Designing a minibinder against [ribosomal protein bS18]-alanine N-acetyltransferase

The target, [ribosomal protein bS18]-alanine N-acetyltransferase from Actinomycetota: MKLNLVEFSWWHVAKAHEIDKTAFNATAWTLPTFWSELTQRNRYYLALVDEKKEIVGFGGVAFNGVDADIQTMVIKPEYQKKGYGKKLLDALLEKIKENKVNRVFLEVVADNKPAISLYLSRKFEQIAKRTNYYPNGTDAVIMQLDLRTK

The starting binder: PLRFPETFTIEEGLSLAGEYMQRLLRGEAKFTDPEGKRARRFARRLYRRLRKRMPRIAEPFYDTLLKR

Co-folded model of the target and the binder:
Amino acid sequence: MKLNLVEFSWWHVAKAHEIDKTAFNATAWTLPTFWSELTQRNRYYLALVDEKKEIVGFGGVAFNGVDADIQTMVIKPEYQKKGYGKKLLDALLEKIKENKVNRVFLEVVADNKPAISLYLSRKFEQIAKRTNYYPNGTDAVIMQLDLRTK
Amino acid sequence: PLRFPETFTIEEGLSLAGEYMQRLLRGEAKFTDPEGKRARRFARRLYRRLRKRMPRIAEPFYDTLLKR
Repeated sequence: MKLNLVEFSWWHVAKAHEIDKTAFNATAWTLPTFWSELTQRNRYYLALVDEKKEIVGFGGVAFNGVDADIQTMVIKPEYQKKGYGKKLLDALLEKIKENKVNRVFLEVVADNKPAISLYLSRKFEQIAKRTNYYPNGTDAVIMQLDLRTK
Repeated sequence: PLRFPETFTIEEGLSLAGEYMQRLLRGEAKFTDPEGKRARRFARRLYRRLRKRMPRIAEPFYDTLLKR
């Protein structure tokens, strides 16, 4: 099966919301959050789609001056651990580098070992942990990538 | 089959139009059948609101559902 990265578009929102809800539940974005992200100029979102144009994952970044935040990254379970998370992250980082960003930040559920492992493999480092950060009482790990050093 | 309500929020309208767009992309719908005609009428009503409230979405919306 071949998956493609395309620009995240308005018609992806409904299914993207379903994917996000299934993956994150209590920490998932609301539908209004998805629409808000699409109306802002300082955002860049990609969709991972199959041969029938069905979205199976997505991720995006917000730019704030010389910093960027990876807002979310999610892939349907049946497509995980096949390199697509890496493909999506690398595409976002490429866009971030084009925008002369110094530092990239993200937050991730502390128990999400696969996501943390992926970020570590791309030279992100944990810089903080926030206990009981999410509404369901789970902890967050804050990670940073400093692009100035290499 | 999709139903296109007379009253809807912009968000509800975009979600429904998005479902229709996905069916078009999969080859499971056509603009030329009765559902397609209803979908385009619905999309025109939604577009008038989109161009005022969400112009950055209105442009690609028009290009994909309303522009022939």

None of these binders has been made or tested, and every structure and binding effect is a computed prediction.

Arg26, in the binder's first helix, rests against the target's Lys52 and forms a salt bridge with its Glu54. What does R26S do?

Prediction: The mutation is computed to be favorable and is carried forward. Ser26 gives up the salt bridge and only grazes Lys52, but the binder's Gln22 gains a hydrogen bond to the Lys52 backbone. A shorter side chain may let the helix settle closer.

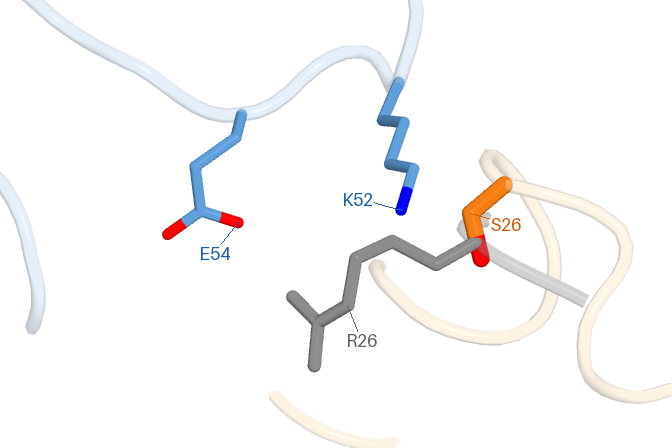
R26S beside the target's Lys52 and Glu54, with the old side chain gray, the new one orange and target residues blue. Throughout, dashed lines are the polar contacts of just the one model drawn; only those that persist from model to model count as bonds in the text.

Glu11, early in the same helix, lies against the target's Trp35. What if E11K reverses its charge?

Prediction: This is computed to be strongly unfavorable, so Glu11 stays. Lysine finds no lasting contact, and the binder's Pro60 slips off the target's Trp10. Something particular to glutamate, perhaps its carboxylate, seems to matter.

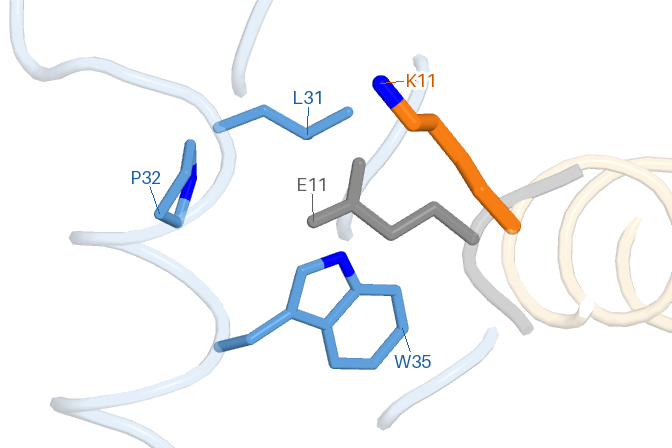
E11K with the target's Leu31, Pro32 and Trp35.

Ser15, one turn along the binder, just brushes the target's Ala14. How does S15F fare?

Prediction: The mutant is computed to be favorable and becomes the best design so far. Phe15 sits against Ala14, probably burying nonpolar surface that serine leaves open, although the binder's Pro60 draws back from the target's Trp10.

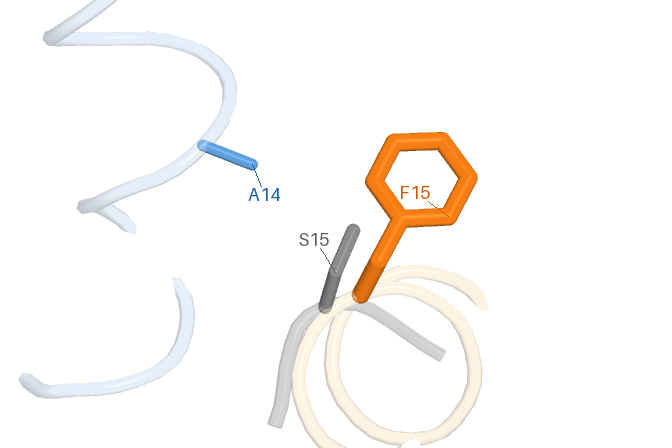
S15F beside the target's Ala14.

The binder's Gln22 hydrogen-bonds to the target backbone at Lys52 and Lys53 and touches Glu54. What follows from Q22Y?

Prediction: The change is computed to be unfavorable and is dropped. Tyrosine hydrogen-bonds to the target's Trp11 backbone and lies against Trp11, Lys15 and Lys53. These contacts apparently cannot replace the glutamine's bonds, and the binder's Met21 and Ser26 also lose contacts.

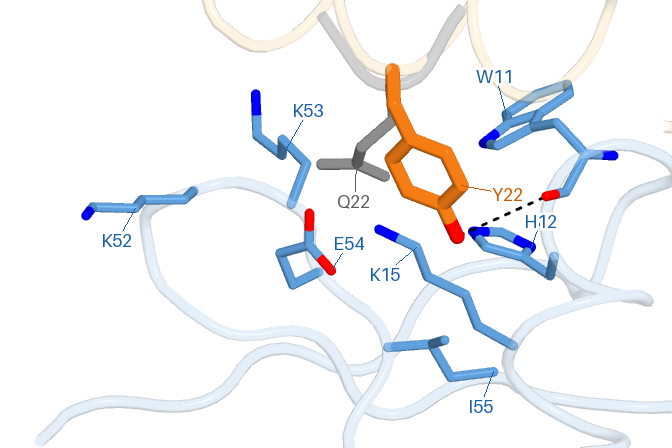
Q22Y among target residues including Trp11, Lys15, Lys52, Lys53 and Glu54.

Phe61, in the binder's third helix, leans on the target's Trp10. What does the added hydroxyl of F61Y bring?

Prediction: A strongly unfavorable effect is computed, and Phe61 remains. The ring still meets Trp10, as the binder's Pro60 now does, but its Ile57 loses the target's Trp35. The hydroxyl may be hard to accommodate in these nonpolar surroundings.

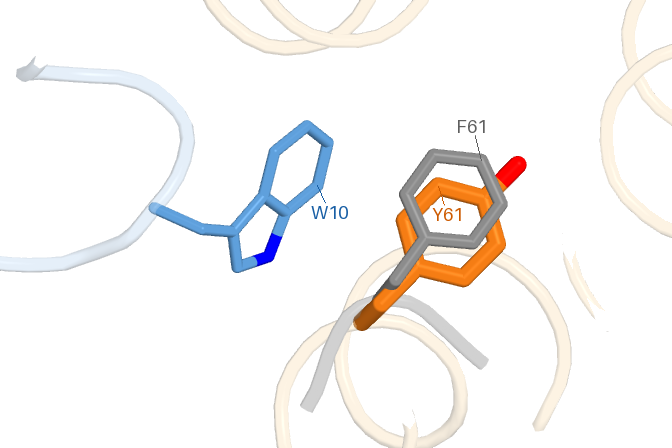
F61Y beside the target's Trp10.

Gly18, midway along the binder's first helix, makes slight contact with the target's Trp10 and Trp11. What happens with G18W?

Prediction: It is computed to be highly unfavorable and is set aside. The binder can no longer be placed reliably on the target. Glycine probably allows a close approach that a large ring blocks.

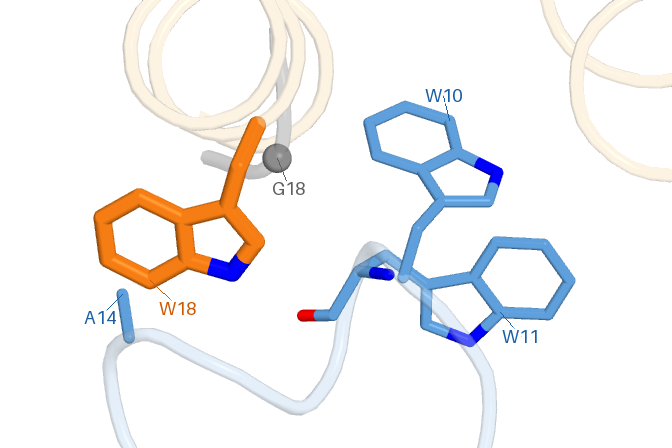
G18W with the target's Trp10, Trp11 and Ala14.

In the best design so far, Glu11 only skims the target's Leu31. How does a nonpolar replacement, E11L, compare?

Prediction: Leucine is computed to be far less favorable, and glutamate is retained. Leu11 reaches the target's Trp35, while the binder's Ser26 loses the target's Lys52. Nonpolar contact alone does not seem to be what this position needs.

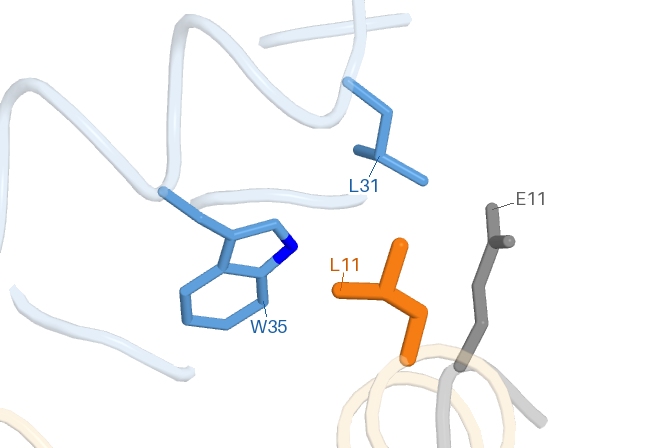
E11L with the target's Leu31 and Trp35.

What about trimming that same glutamate, with its light touch on the target's Leu31, through E11A?

Prediction: This too is computed to be strongly unfavorable and is discarded. Alanine holds no stable contact. The results for lysine, leucine and alanine together point to the carboxylate, although glutamate's sparse contacts do not explain such large losses.

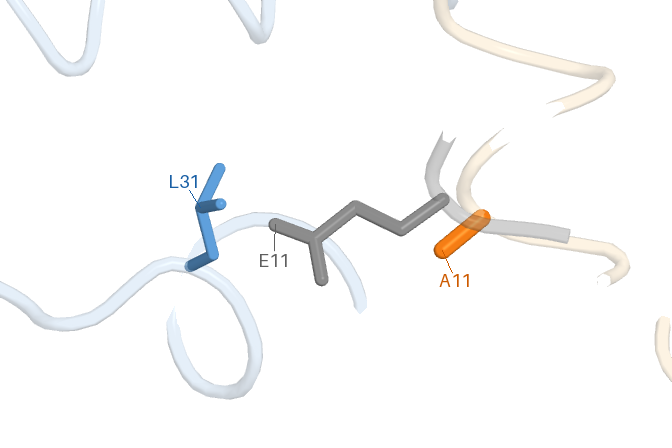
E11A beside the target's Leu31.

The binder's Ser26 now rests against the target's Lys52, with its Glu54 nearby. What is the effect of S26K?

Prediction: The computed effect is very unfavorable, so serine stays. Lysine forms a salt bridge with Glu54, but the binder's Gln22 loses its hold on Glu54 and its hydrogen bond to the Lys52 backbone. That bond is also absent with arginine here, suggesting that long, positive side chains gain their salt bridge at the glutamine's expense.

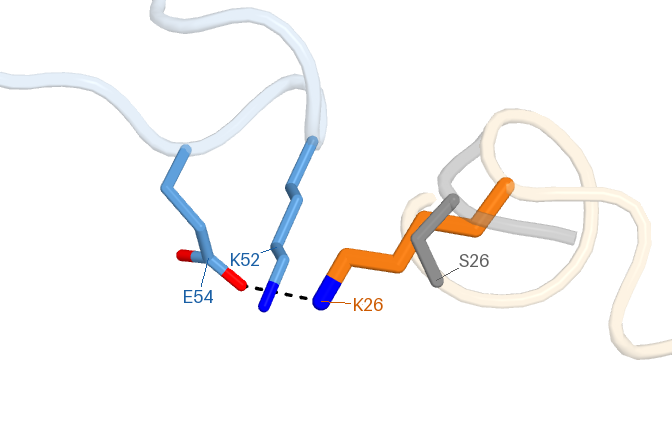
S26K with the target's Lys52 and Glu54.

Leu65, near the end of the binder's third helix, touches the target's Trp10. How does L65F turn out?

Prediction: The mutant is computed to be strongly unfavorable and is not kept. Phe65 still touches Trp10, and the binder's first helix gains some contacts. However, the binder's Thr64 loses its hydrogen bond to Trp10 and its contact with the target's Trp11, perhaps because the larger ring displaces the helix end.

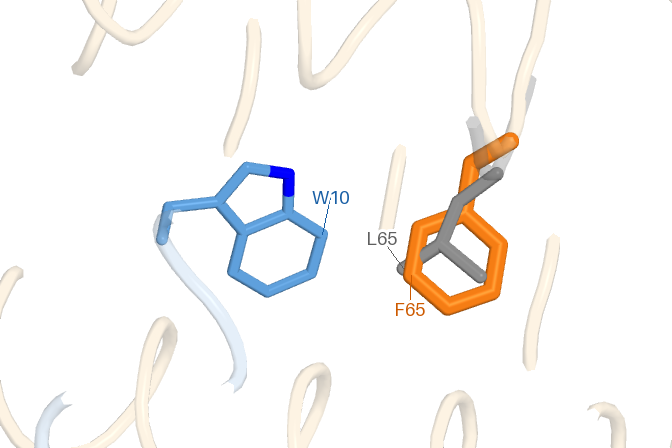
L65F beside the target's Trp10.

The binder's Ile57, also in the third helix, nestles against the target's Trp35, Leu38 and Thr39. What does its isomer do in I57L?

Prediction: The swap is computed to be about neutral, and Ile57 remains. Leucine keeps Trp35 and trades Leu38 and Thr39 for the target's Trp10. A similar nonpolar side chain seems able to serve through different contacts.

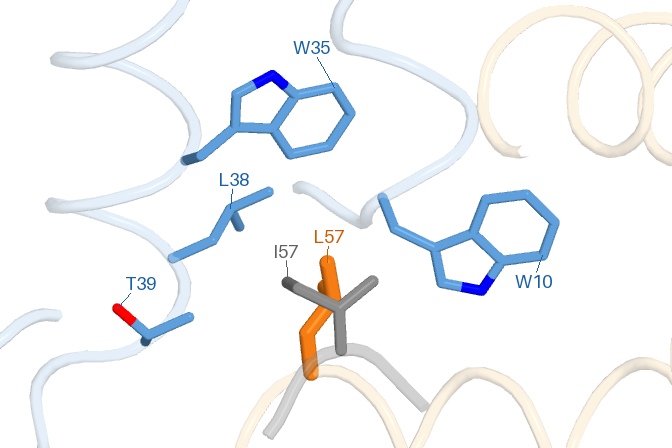
I57L with the target's Trp10, Trp35, Leu38 and Thr39.

And if I57R replaces that isoleucine, against the target's Trp35, Leu38 and Thr39?

Prediction: Arginine is computed to be highly unfavorable and is rejected. No dependable binding arrangement emerges, probably because a long, charged side chain suits this largely nonpolar patch poorly.

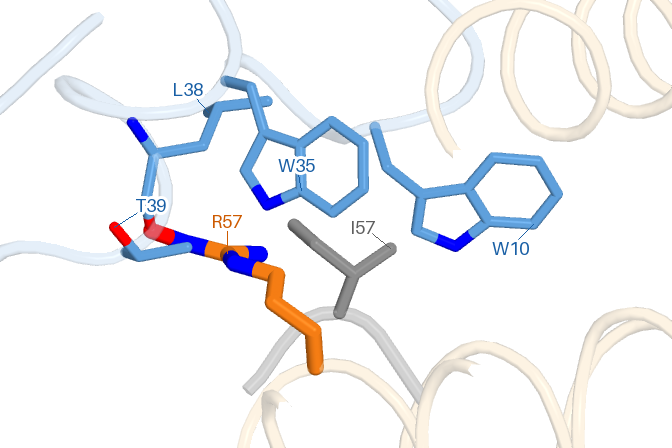
I57R with the target's Trp10, Trp35, Leu38 and Thr39.

The binder's neighboring Arg56 hydrogen-bonds to the target's Thr39 backbone and lies against Thr39 and the like-charged Arg41. What comes of R56Y?

Prediction: The mutation is computed to be unfavorable, leaving Arg56 in place. Tyrosine touches only Thr39. The lost hydrogen bond and Arg41 contact seem to outweigh any relief from charge repulsion.

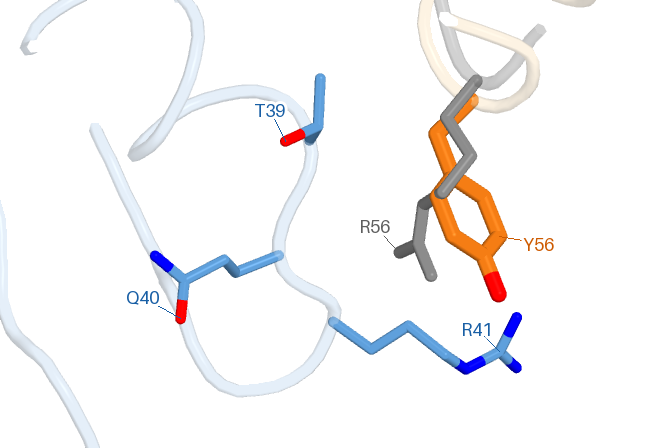
R56Y with the target's Thr39, Gln40 and Arg41.

Back at the binder's Gly18, in glancing contact with the target's Trp10 and Trp11, how does G18I do?

Prediction: It is computed to be strongly unfavorable, and glycine stays. As with tryptophan, the binder's placement becomes uncertain, which suggests there is little room for a side chain.

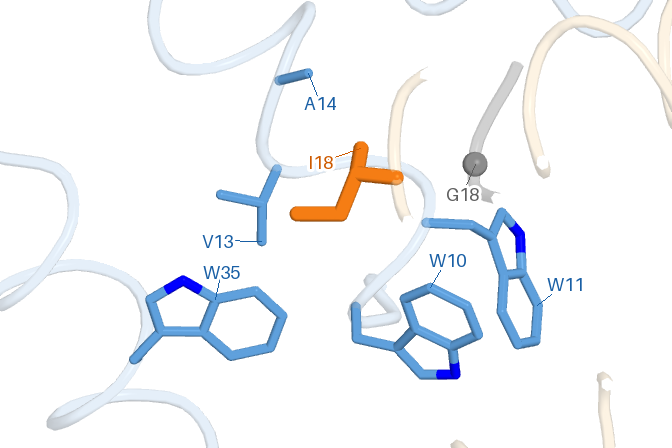
G18I with target residues including Trp10, Trp11 and Ala14.

The binder's Phe15 covers the target's Ala14. What changes with the more flexible F15M?

Prediction: Methionine is computed to be roughly neutral, so Phe15 is retained. Met15 meets Ala14 and the target's Leu31, with gains and losses elsewhere. Nonpolar bulk appears to matter more here than aromatic character.

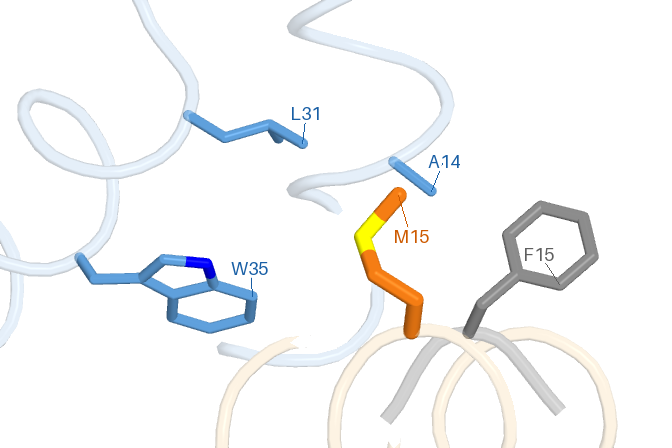
F15M with the target's Ala14, Leu31 and Trp35.

Pro60, within the binder's third helix, hardly reaches the target's Trp10. What does P60S do?

Prediction: This mutant is computed to be favorable and becomes the best design so far. Serine is just as marginal at Trp10, but the binder's Glu11 gains a hydrogen bond to the target's Trp35, its Leu14 reaches Trp10 and its Phe15 reaches the target's Leu31. The binder's Met21 leaves Trp10. Removing proline may relax the helix, though this is uncertain, since the same shifts accompany L65F.

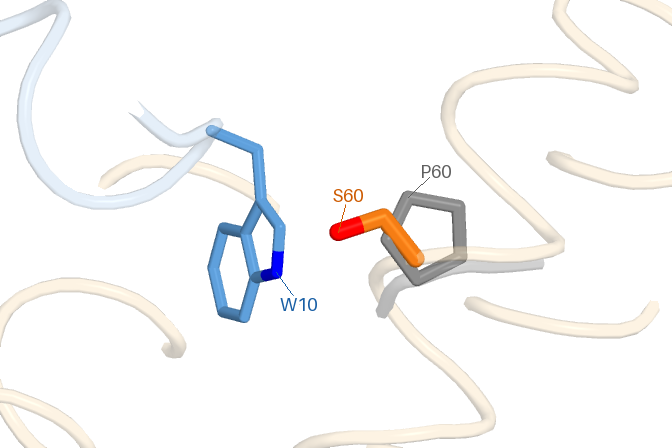
P60S beside the target's Trp10.

Leu14, in the binder's first helix, now touches the target's Trp10 and Trp35. What is the result of L14E?

Prediction: The result is computed to be severely unfavorable, and Leu14 stays. The complex has no trustworthy modelled arrangement, probably because burying a carboxylate between tryptophans is costly.

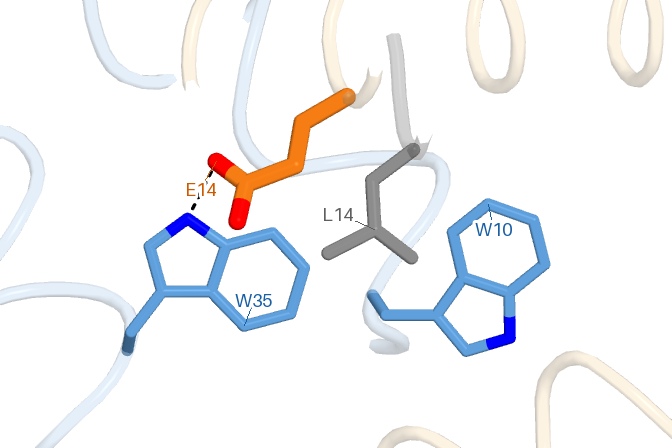
L14E with the target's Trp10 and Trp35.

The best design overall carries R26S, S15F and P60S. It is computed to be far more favorable than the start, and its interface is predicted with confidence.

The final binder: PLRFPETFTIEEGLFLAGEYMQRLLSGEAKFTDPEGKRARRFARRLYRRLRKRMPRIAESFYDTLLKR

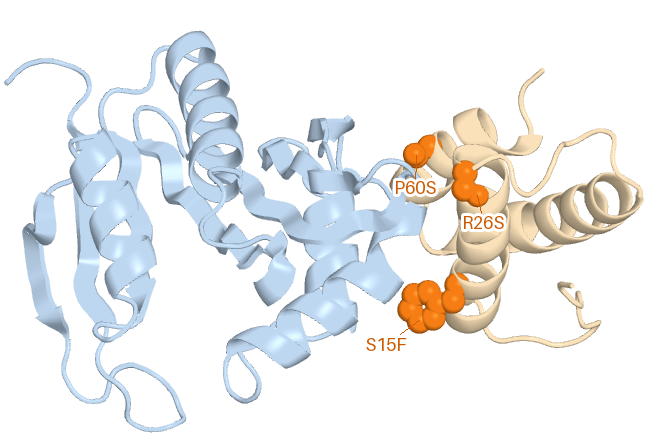
The final complex, with the target pale blue, the binder pale orange and the side chains that differ from the start as orange spheres.

What does this target want from a binder? The predictions favor nonpolar cover for its Trp10, Trp11 and Trp35, supplied by the binder's Leu14, Ala17, Met21, Leu25, Met54, Ile57, Phe61 and Leu65. Binder position 15 takes phenylalanine or methionine, and 57 takes isoleucine or leucine. Around this core they favor specific hydrogen bonds: the binder's Glu11 to the target's Trp35, Thr64 to its Trp10, Gln22 to its Lys52 and Lys53 backbone, and Arg56 to its Thr39 backbone. They also favor glycine at binder position 18 and serine at 26 and 60. They weigh against charge at 14 or 57, bulk at 18, larger side chains at 61 or 65, replacing Glu11, tyrosine at 22 or 56, and a long, positive side chain at 26, even when it makes a salt bridge.